# Tuning a minibinder against a LuxR family regulator

The surface this binder covers is largely helical, with exposed hydrophobic side chains bordered by charged ones. It belongs to a LuxR family transcriptional regulator from Cohnella, possibly just one domain of it. The binder, 65 residues long, meets it mainly through its first and third helices.

Target sequence: MDTRITTPLAVKPASSAELTLEPSIYHFGVRYGMTPRERDVLRLLILYGFKNDDMAGILHIAVKTIKNHLACMMGKTRTRSSRELQALFLRFMIQQSIEKKRVSTESRPALGEWDA

Starting binder: SSLDEILESLFDALKNEEKPEEPLKQVREVLISMGISEEEADEIVERFKKYIEEIMKIREKHKNQ

Predicted starting complex, target first:
Amino acid sequence: MDTRITTPLAVKPASSAELTLEPSIYHFGVRYGMTPRERDVLRLLILYGFKNDDMAGILHIAVKTIKNHLACMMGKTRTRSSRELQALFLRFMIQQSIEKKRVSTESRPALGEWDA
Amino acid sequence: SSLDEILESLFDALKNEEKPEEPLKQVREVLISMGISEEEADEIVERFKKYIEEIMKIREKHKNQ
């Protein structure tokens, strides 16, 4: 009898990939005032690249509702297409990485013991 | 800007299941042109590449379903 309650699917899926990206999706959404449902649409768009019909099916809502969410998200981000919205998200991730490096670098005077 | 254009092409590569090496190389070059050292640019691009690779893995798995 196999009593290994090794259910990696219950632990693994969110830990490695989605947990890495979820904070960035959340912070981007908060920065632009997105609602929780708009962040659901954002998550599907970023992670899966689904078309509007696919997202509507997954979220069990009408395609018109998806288009309305996207229009509101574009208004909040001042973007003019979902492609531009997605590029803005990628730029946001790069800018966050740059800001982290600059803060870390500036708070570490060049004394030479930075990693010792 | 050129960074925005590179990022749009990166998104196109993700959509077409193409490898992202060329757009990522271009991101690196833009970071360097902004005055970021080569070592720091490599670290930033490596972190960004990991995110892109996770997205590609997720998309490929779900596209087959």

Every structure here is computed, and every gain, loss or tie is an estimate rather than a measurement. Each candidate is built from, and compared with, the best design so far, called the parent. Changed residues always belong to the binder, and the partners they touch belong to the target.

## Tyr51Arg/Arg59Gln

On the binder's third helix, Tyr51 lies against the target's Thr20, Leu21 and Met93. Arg59 hydrogen-bonds to the backbone of Leu45 and Ile46 and leans on Tyr48. Following Tyr51Arg/Arg59Gln, predicted binding is sharply reduced, and the parent stays.

The candidate cannot be placed reliably on the target. Putting a charge against a greasy patch may be costly, but this pair cannot separate the two changes.

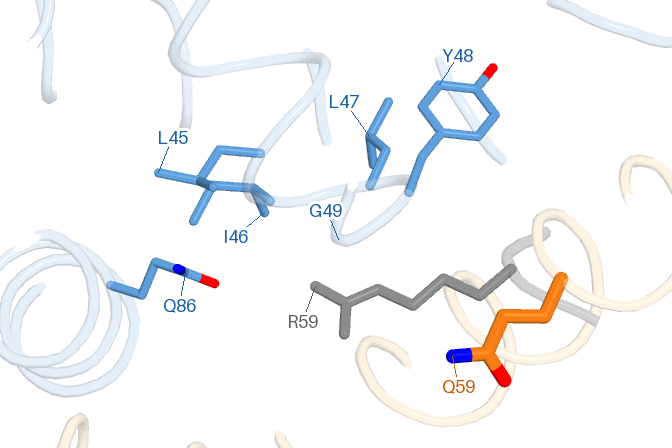
Arg59Gln near target Leu45, Ile46 and Tyr48, with the variant laid onto the earlier pose (old side chain gray, new one orange, target residues blue). Throughout, dashed lines are the polar contacts of just the one model drawn; the text follows the consensus of the predictions, so the two can differ.

## Phe48Gln/Glu54Met

Also on the third helix, Phe48 rests on the target's Leu90, Met93 and Ile94, while Glu54 touches Ala17. The Phe48Gln/Glu54Met variant is predicted to be a better binder, and becomes the parent.

Gln48 stays against Met93 and Ile94 and hydrogen-bonds to Ser97 and the Met93 backbone. Met54 spreads across Ala17, Thr20 and Leu21, a mostly nonpolar patch that should suit a flexible, uncharged chain. Either change could be responsible.

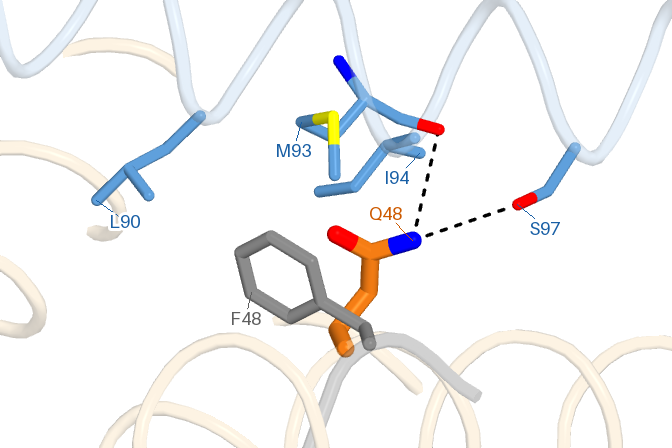
Phe48Gln beside target Leu90, Met93, Ile94 and Ser97.

## Gln48Phe

This reversal removes Gln48's hydrogen bonds to the target's Met93 and Ser97 while keeping Met54. Its computed binding is judged about equivalent to the parent's, so Gln48 stays.

The ring returns to Leu90, Met93 and Ile94, and hydrophobic contact apparently makes up for the hydrogen bonds. Because position 48 makes little difference here, Met54 is the likely source of the previous gain.

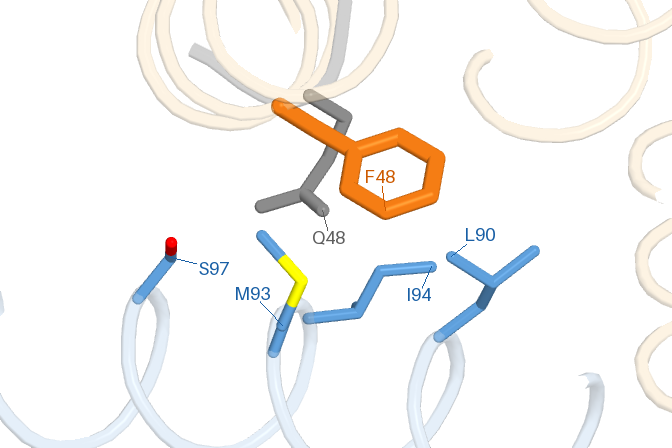
Gln48Phe beside target Leu90, Met93, Ile94 and Ser97.

## Glu8Asp/Asp12Pro

On the first helix, Glu8 and Asp12 both form salt bridges with the target's Arg83. Glu8Asp/Asp12Pro seems to diminish predicted affinity greatly, and is dropped.

The binder shifts, Asp8 finds no lasting partner, and Pro12 only grazes Arg83. Proline lacks both the charge and the backbone NH that supports a helix, so lost salt bridges and helix distortion may both contribute.

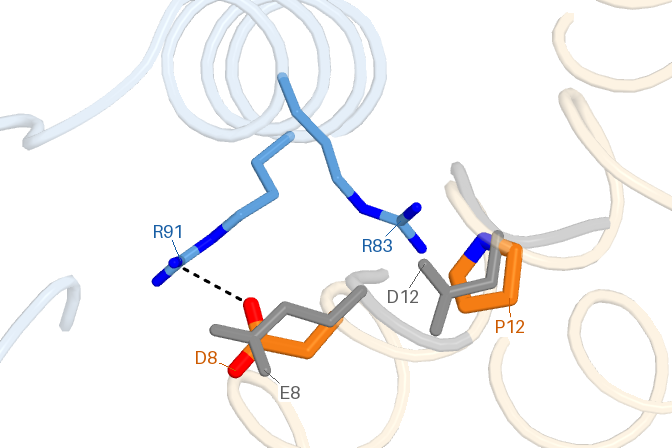
Glu8Asp/Asp12Pro with target Arg83 and Arg91, the old binder laid onto the new pose.

## Glu8Ser

Glu8 pairs with the target's Arg83 but also sits near the like-charged Glu84. With Glu8Ser in place, the binder roughly matches the parent in predicted binding, and Glu8 is kept.

Ser8 still touches Arg83. Losing an attraction and a repulsion together may cancel out. This salt bridge looks dispensable, which casts more suspicion on Asp12Pro in the preceding pair.

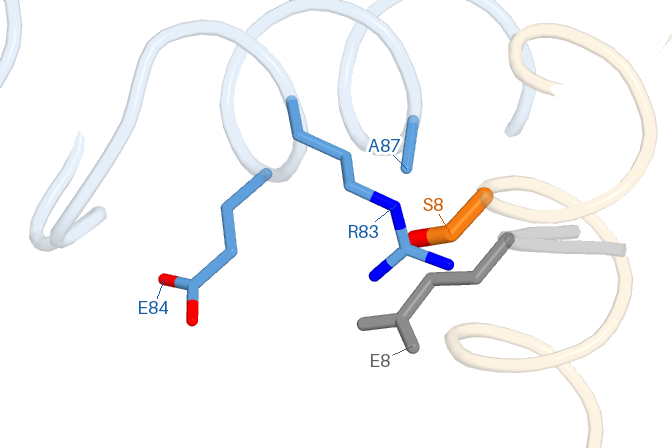
Glu8Ser near target Arg83, Glu84 and Ala87.

## Ile58Val

Ile58, on the third helix, nestles among the target's Ala17, Glu18, Leu47 and Tyr48. The Ile58Val form is predicted to grip the target less tightly, and is set aside.

Valine reaches only Tyr48. It is just one carbon smaller, but that carbon probably lets isoleucine fill the space between these target segments.

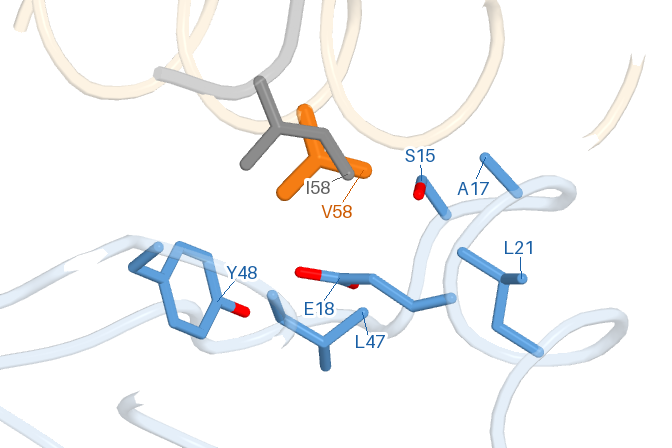
Ile58Val among target Ala17, Glu18, Leu47 and Tyr48.

## Arg59Asn

In the parent, Arg59 hydrogen-bonds to the target's Gln86 and the backbone of Leu45 and Ile46, and lies along Tyr48. Following Arg59Asn, modelled binding is reduced, so Arg59 stays.

Asn59 merely brushes Leu47 and Tyr48. Its amide can donate hydrogen bonds, but the side chain appears too short to reach the backbone that arginine held.

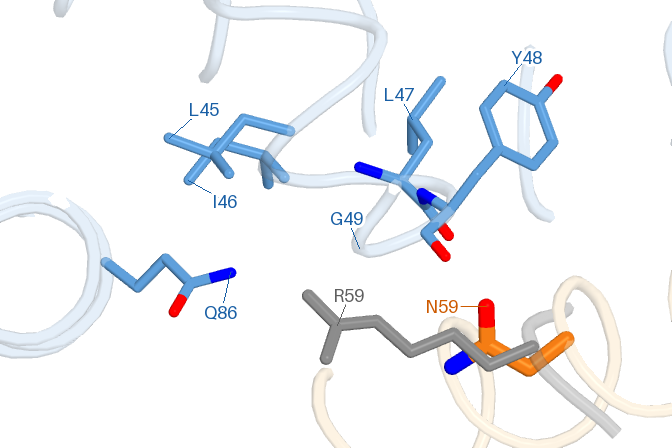
Arg59Asn near target Leu45, Ile46, Leu47, Tyr48 and Gln86.

## His62Tyr

Near the end of the third helix, His62 touches the target's Tyr48. The His62Tyr variant is expected to be a better binder than the parent, and replaces it.

Tyr62 keeps that contact and extends to Lys12, which also gains a hydrogen bond from the binder's Gln65. The larger ring probably helps by tying the target's N-terminal loop into the interface.

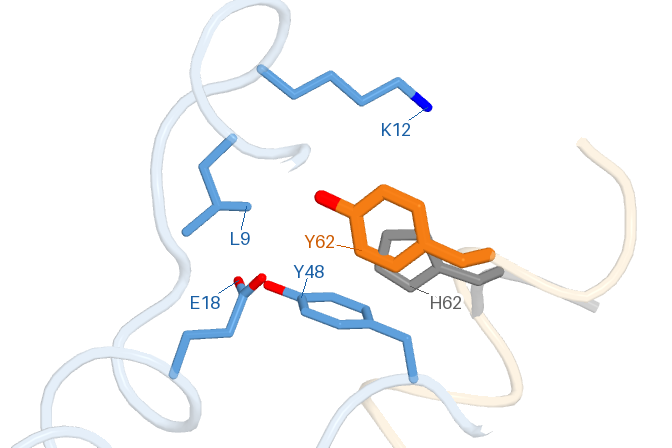
His62Tyr with target Leu9, Lys12, Glu18 and Tyr48.

## Leu7Asn/Ile52Lys

Leu7, on the first helix, sits against the target's Ala87, Leu90, Arg91 and Ile94. Ile52, on the third, also meets Leu90. Set against the parent, Leu7Asn/Ile52Lys is judged far worse in predicted binding, and is discarded.

No dependable binding arrangement emerges. Both changes bring polar groups to a hydrophobic surface, where they would probably shed water without finding partners. Their separate effects are unknown.

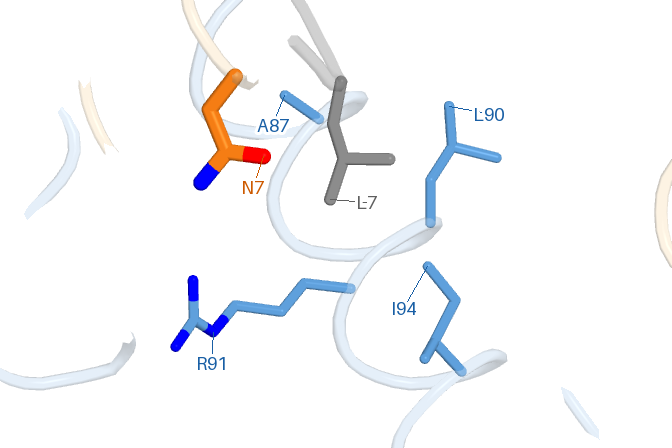
Leu7Asn near target Ala87, Leu90, Arg91 and Ile94, with the variant laid onto the earlier pose.

## Arg59Ala/Gln65Tyr

Arg59 holds the target's Leu45 and Ile46 backbone and Gln86, while the terminal Gln65 hydrogen-bonds to Lys12. Arg59Ala/Gln65Tyr seems to diminish computed affinity severely, and the parent stands.

The model gives no trustworthy placement. An alanine side chain cannot make any of arginine's hydrogen bonds, which is a plausible cause, though Tyr65 may share the blame.

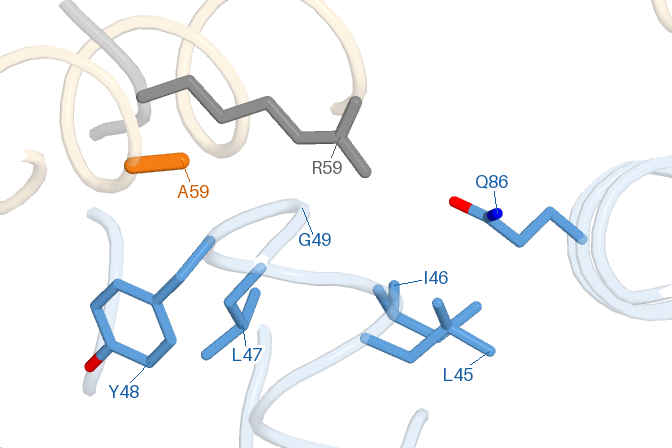
Arg59Ala near target Leu45, Ile46, Tyr48 and Gln86, with the variant laid onto the earlier pose.

## Gln48His/Arg59Gln

Gln48 touches the target's Met93 and Ile94 and hydrogen-bonds to Ser97. Arg59 bonds to Gln86 and the Leu45 and Ile46 backbone. With Gln48His/Arg59Gln in place, the binder is predicted to underperform the parent by a wide margin, and is not kept.

His48 bonds to the Met93 backbone instead of Ser97. Gln59 retains the Ile46 bond and rests on Tyr48 and Gly49. The binder's Tyr62 and Gln65 both release the target's Lys12. These contacts do not show which change is costly.

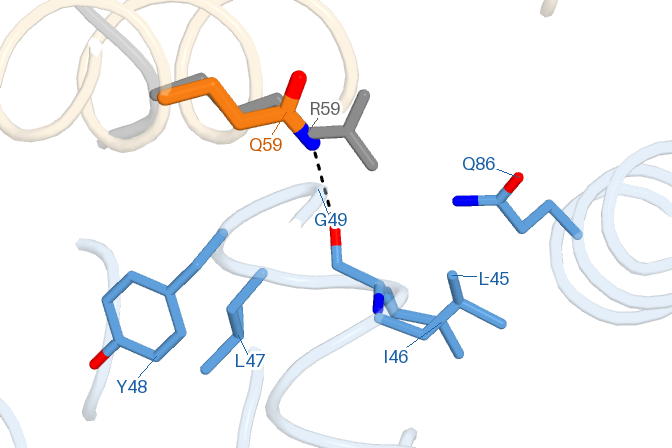
Arg59Gln, in the candidate that also carries Gln48His, near target Ile46, Tyr48 and Gly49.

## Arg59Gln

Now Arg59, with its bonds to the target's Leu45, Ile46 and Gln86, is changed alone. The Arg59Gln form is predicted to grip the target more tightly, and becomes the parent.

Gln59 hydrogen-bonds to the Ile46 backbone and lies against Tyr48 and Gly49. Elsewhere, the binder's Met34 meets the target's Trp114. Glutamine seems long enough to reach where asparagine could not, without bringing arginine's charge against the surface.

This result implicates His48 in the previous loss, although its contacts offer no clear reason. It also points to Tyr51Arg in the first candidate, less firmly because that parent differed. A useful change can be masked by its companion.

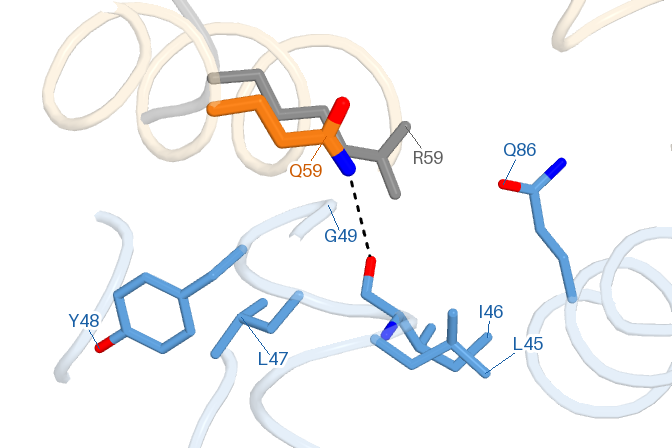
Arg59Gln alone near target Ile46, Tyr48, Gly49 and Gln86.

## Leu3Phe

At the start of the first helix, Leu3 contacts the target's Arg91 and Trp114. Following Leu3Phe, predicted binding is greatly reduced, so leucine stays.

Phe3 touches only Trp114, and the binder's Asp4 and Leu7 also lose contacts with the target. The rigid ring may keep this end of the helix from seating properly.

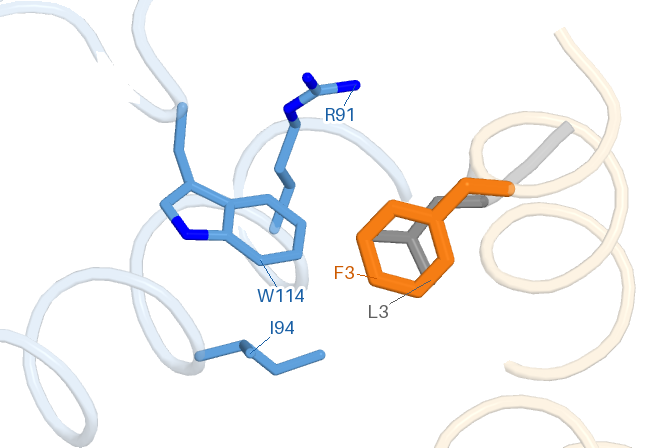
Leu3Phe with target Arg91, Ile94 and Trp114.

## Leu7Ile

Leu7 is cradled by the target's Leu90, Arg91 and Ile94. The Leu7Ile variant is modelled as a much worse binder than the parent, and is dropped.

Ile7 meets Ala87 and Arg91 but misses Leu90 and Ile94. Isoleucine is the same size as leucine but branches closer to the backbone, so shape seems to matter here as well as hydrophobicity.

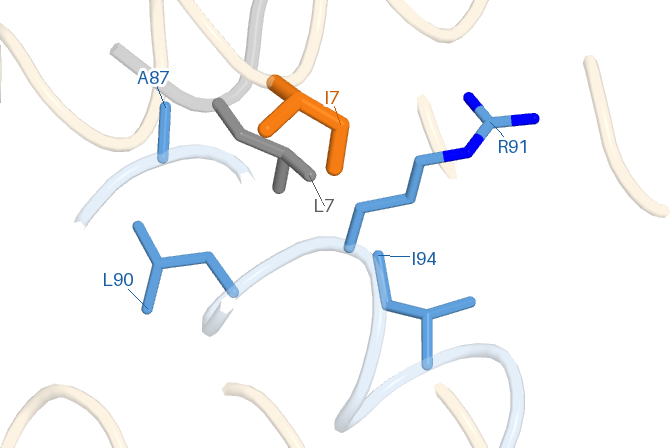
Leu7Ile among target Ala87, Leu90, Arg91 and Ile94.

## Glu40Asp/Gln59His

Glu40, early in the third helix, touches the target's Lys101. Gln59 bonds to the Ile46 backbone beside Tyr48 and Gly49. The computed binding of Glu40Asp/Gln59His is judged far worse than the parent's, and neither change is kept.

Asp40 gains a salt bridge with Lys101, and His59 adds a hydrogen bond to the Gly49 backbone. The local contacts therefore do not explain the loss, a reminder that extra polar bonds need not improve a design.

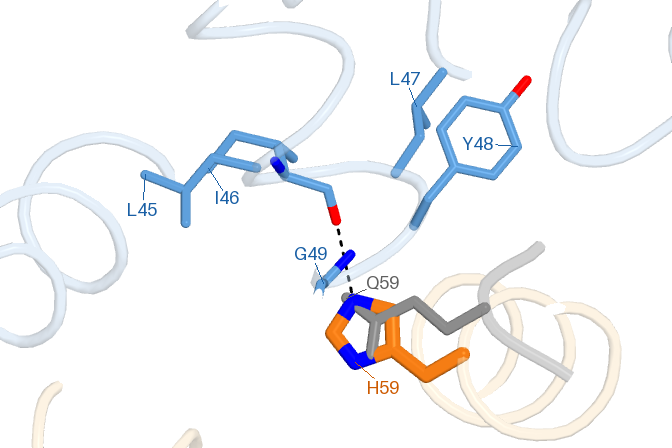
Gln59His near target Ile46, Tyr48 and Gly49.

## Lys61Met

Late in the third helix, Lys61 hydrogen-bonds to the target's Lys12 and Pro13 and forms a salt bridge with Glu18. Lys61Met seems to diminish predicted affinity, so lysine stays.

Met61 makes only glancing contact with Lys12 and Ser15. Methionine has a similar length but lacks the charged tip, which probably anchors lysine at this polar site.

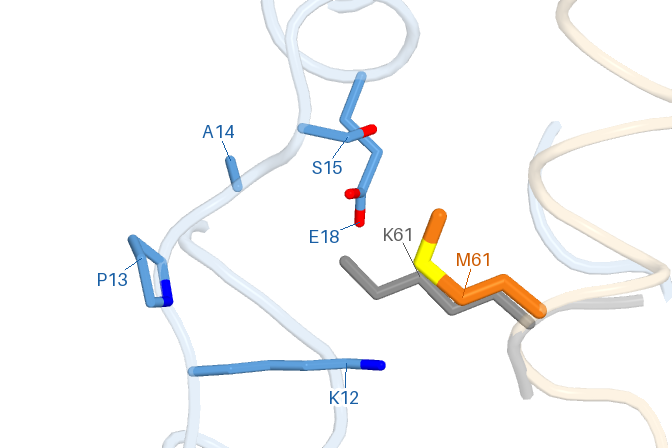
Lys61Met near target Lys12, Pro13, Ser15 and Glu18.

## Leu7Val/Ile58Asn

Leu7 rests on the target's Leu90, Arg91 and Ile94, and Ile58 on Ala17, Glu18, Leu47 and Tyr48. With Leu7Val/Ile58Asn in place, the binder is expected to fall far short of the parent, which is retained.

Val7 picks up Ala87 but loses Ile94. Asn58 touches Ala17 and bonds to the Leu47 backbone, giving up the other partners. Both changes plausibly loosen hydrophobic contact, in line with the single changes at these positions.

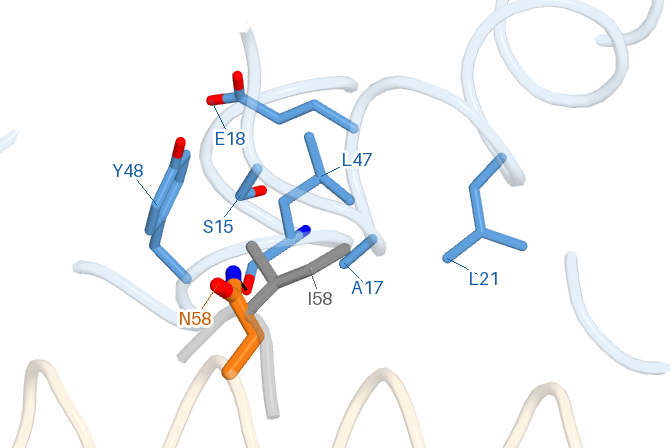
Ile58Asn among target Ala17, Glu18, Leu47 and Tyr48.

## Ser1Leu

The binder's first residue, Ser1, only skims the target's Arg91 and Ala116. The Ser1Leu form is predicted to grip the target far less tightly, and is discarded.

Leu1 has no persistent partner, so the contacts explain little. Serine often caps the start of a helix, and losing such a cap could unsettle the first helix, but that is conjecture.

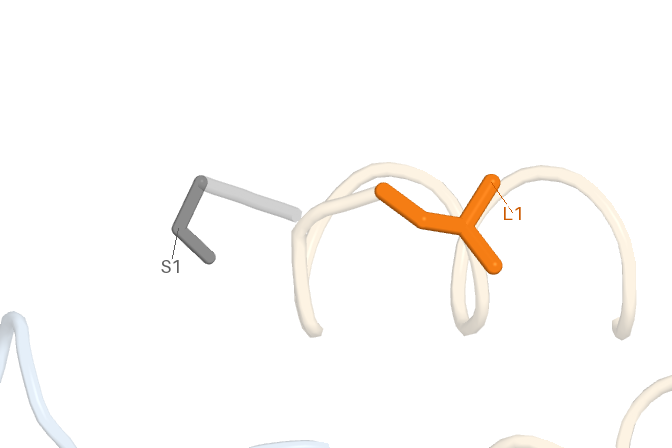
Ser1Leu, with the old binder laid onto the new pose and no target residue close enough to draw.

## Gln65Asp

At the other terminus, Gln65 now makes only light contact with the target's Leu9 and Lys12. Following Gln65Asp, modelled binding is sharply reduced, and glutamine stays.

Asp65 finds no steady partner despite the nearby lysine, and the binder's Tyr62 loses the target's Leu9. Negative charge is generally unfavorable at a helix's C-terminal end, but the contacts hardly account for so large a drop.

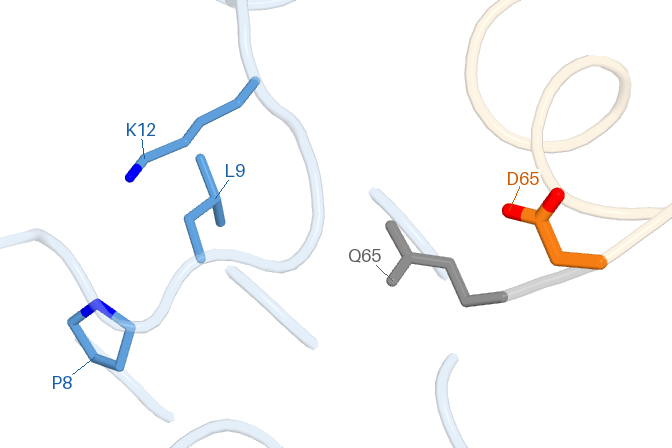
Gln65Asp near target Pro8, Leu9 and Lys12.

## The resulting design

The best design carries Phe48Gln/Glu54Met/Arg59Gln/His62Tyr. It is predicted to bind far better than the starting binder, and its interface is modelled with confidence.

Final binder: SSLDEILESLFDALKNEEKPEEPLKQVREVLISMGISEEEADEIVERQKKYIEMIMKIQEKYKNQ

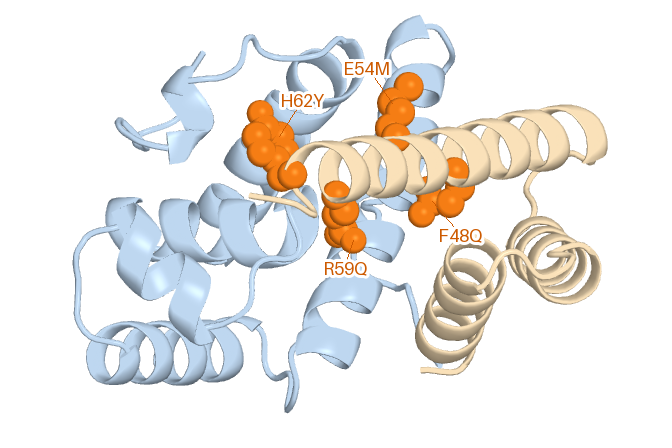
The whole final complex, with the target pale blue, the binder pale orange and the side chains that differ from the start as orange spheres.

## What this target wants from a binder

The predictions favor closely fitted hydrophobic side chains in two regions. Around the target's Leu90, Arg91, Ile94 and Trp114, they prefer leucine at binder positions 3 and 7. Across the target's Ala17, Thr20, Leu21, Leu47 and Tyr48, they prefer Met54 and Ile58. The binder's Tyr51 and Ile52 also appear worth keeping, though each was changed only in a pair.

Toward the binder's C-terminus, the predictions favor Gln59 to reach the target's Ile46 backbone, Lys61 to pair with Glu18, and Tyr62 to span Lys12 and Tyr48. Binder position 8 tolerates serine, and position 48 accepts glutamine or phenylalanine, but apparently not histidine.

The computed results argue against shortening binder residue 58, placing asparagine at 59, branching residue 7 near the backbone or enlarging residue 3. With less certainty, they discourage polar groups on the hydrophobic patches and proline in place of the binder's Asp12, which pairs with the target's Arg83. They also favor keeping the binder's Ser1 and Gln65, despite how little those residues touch the target.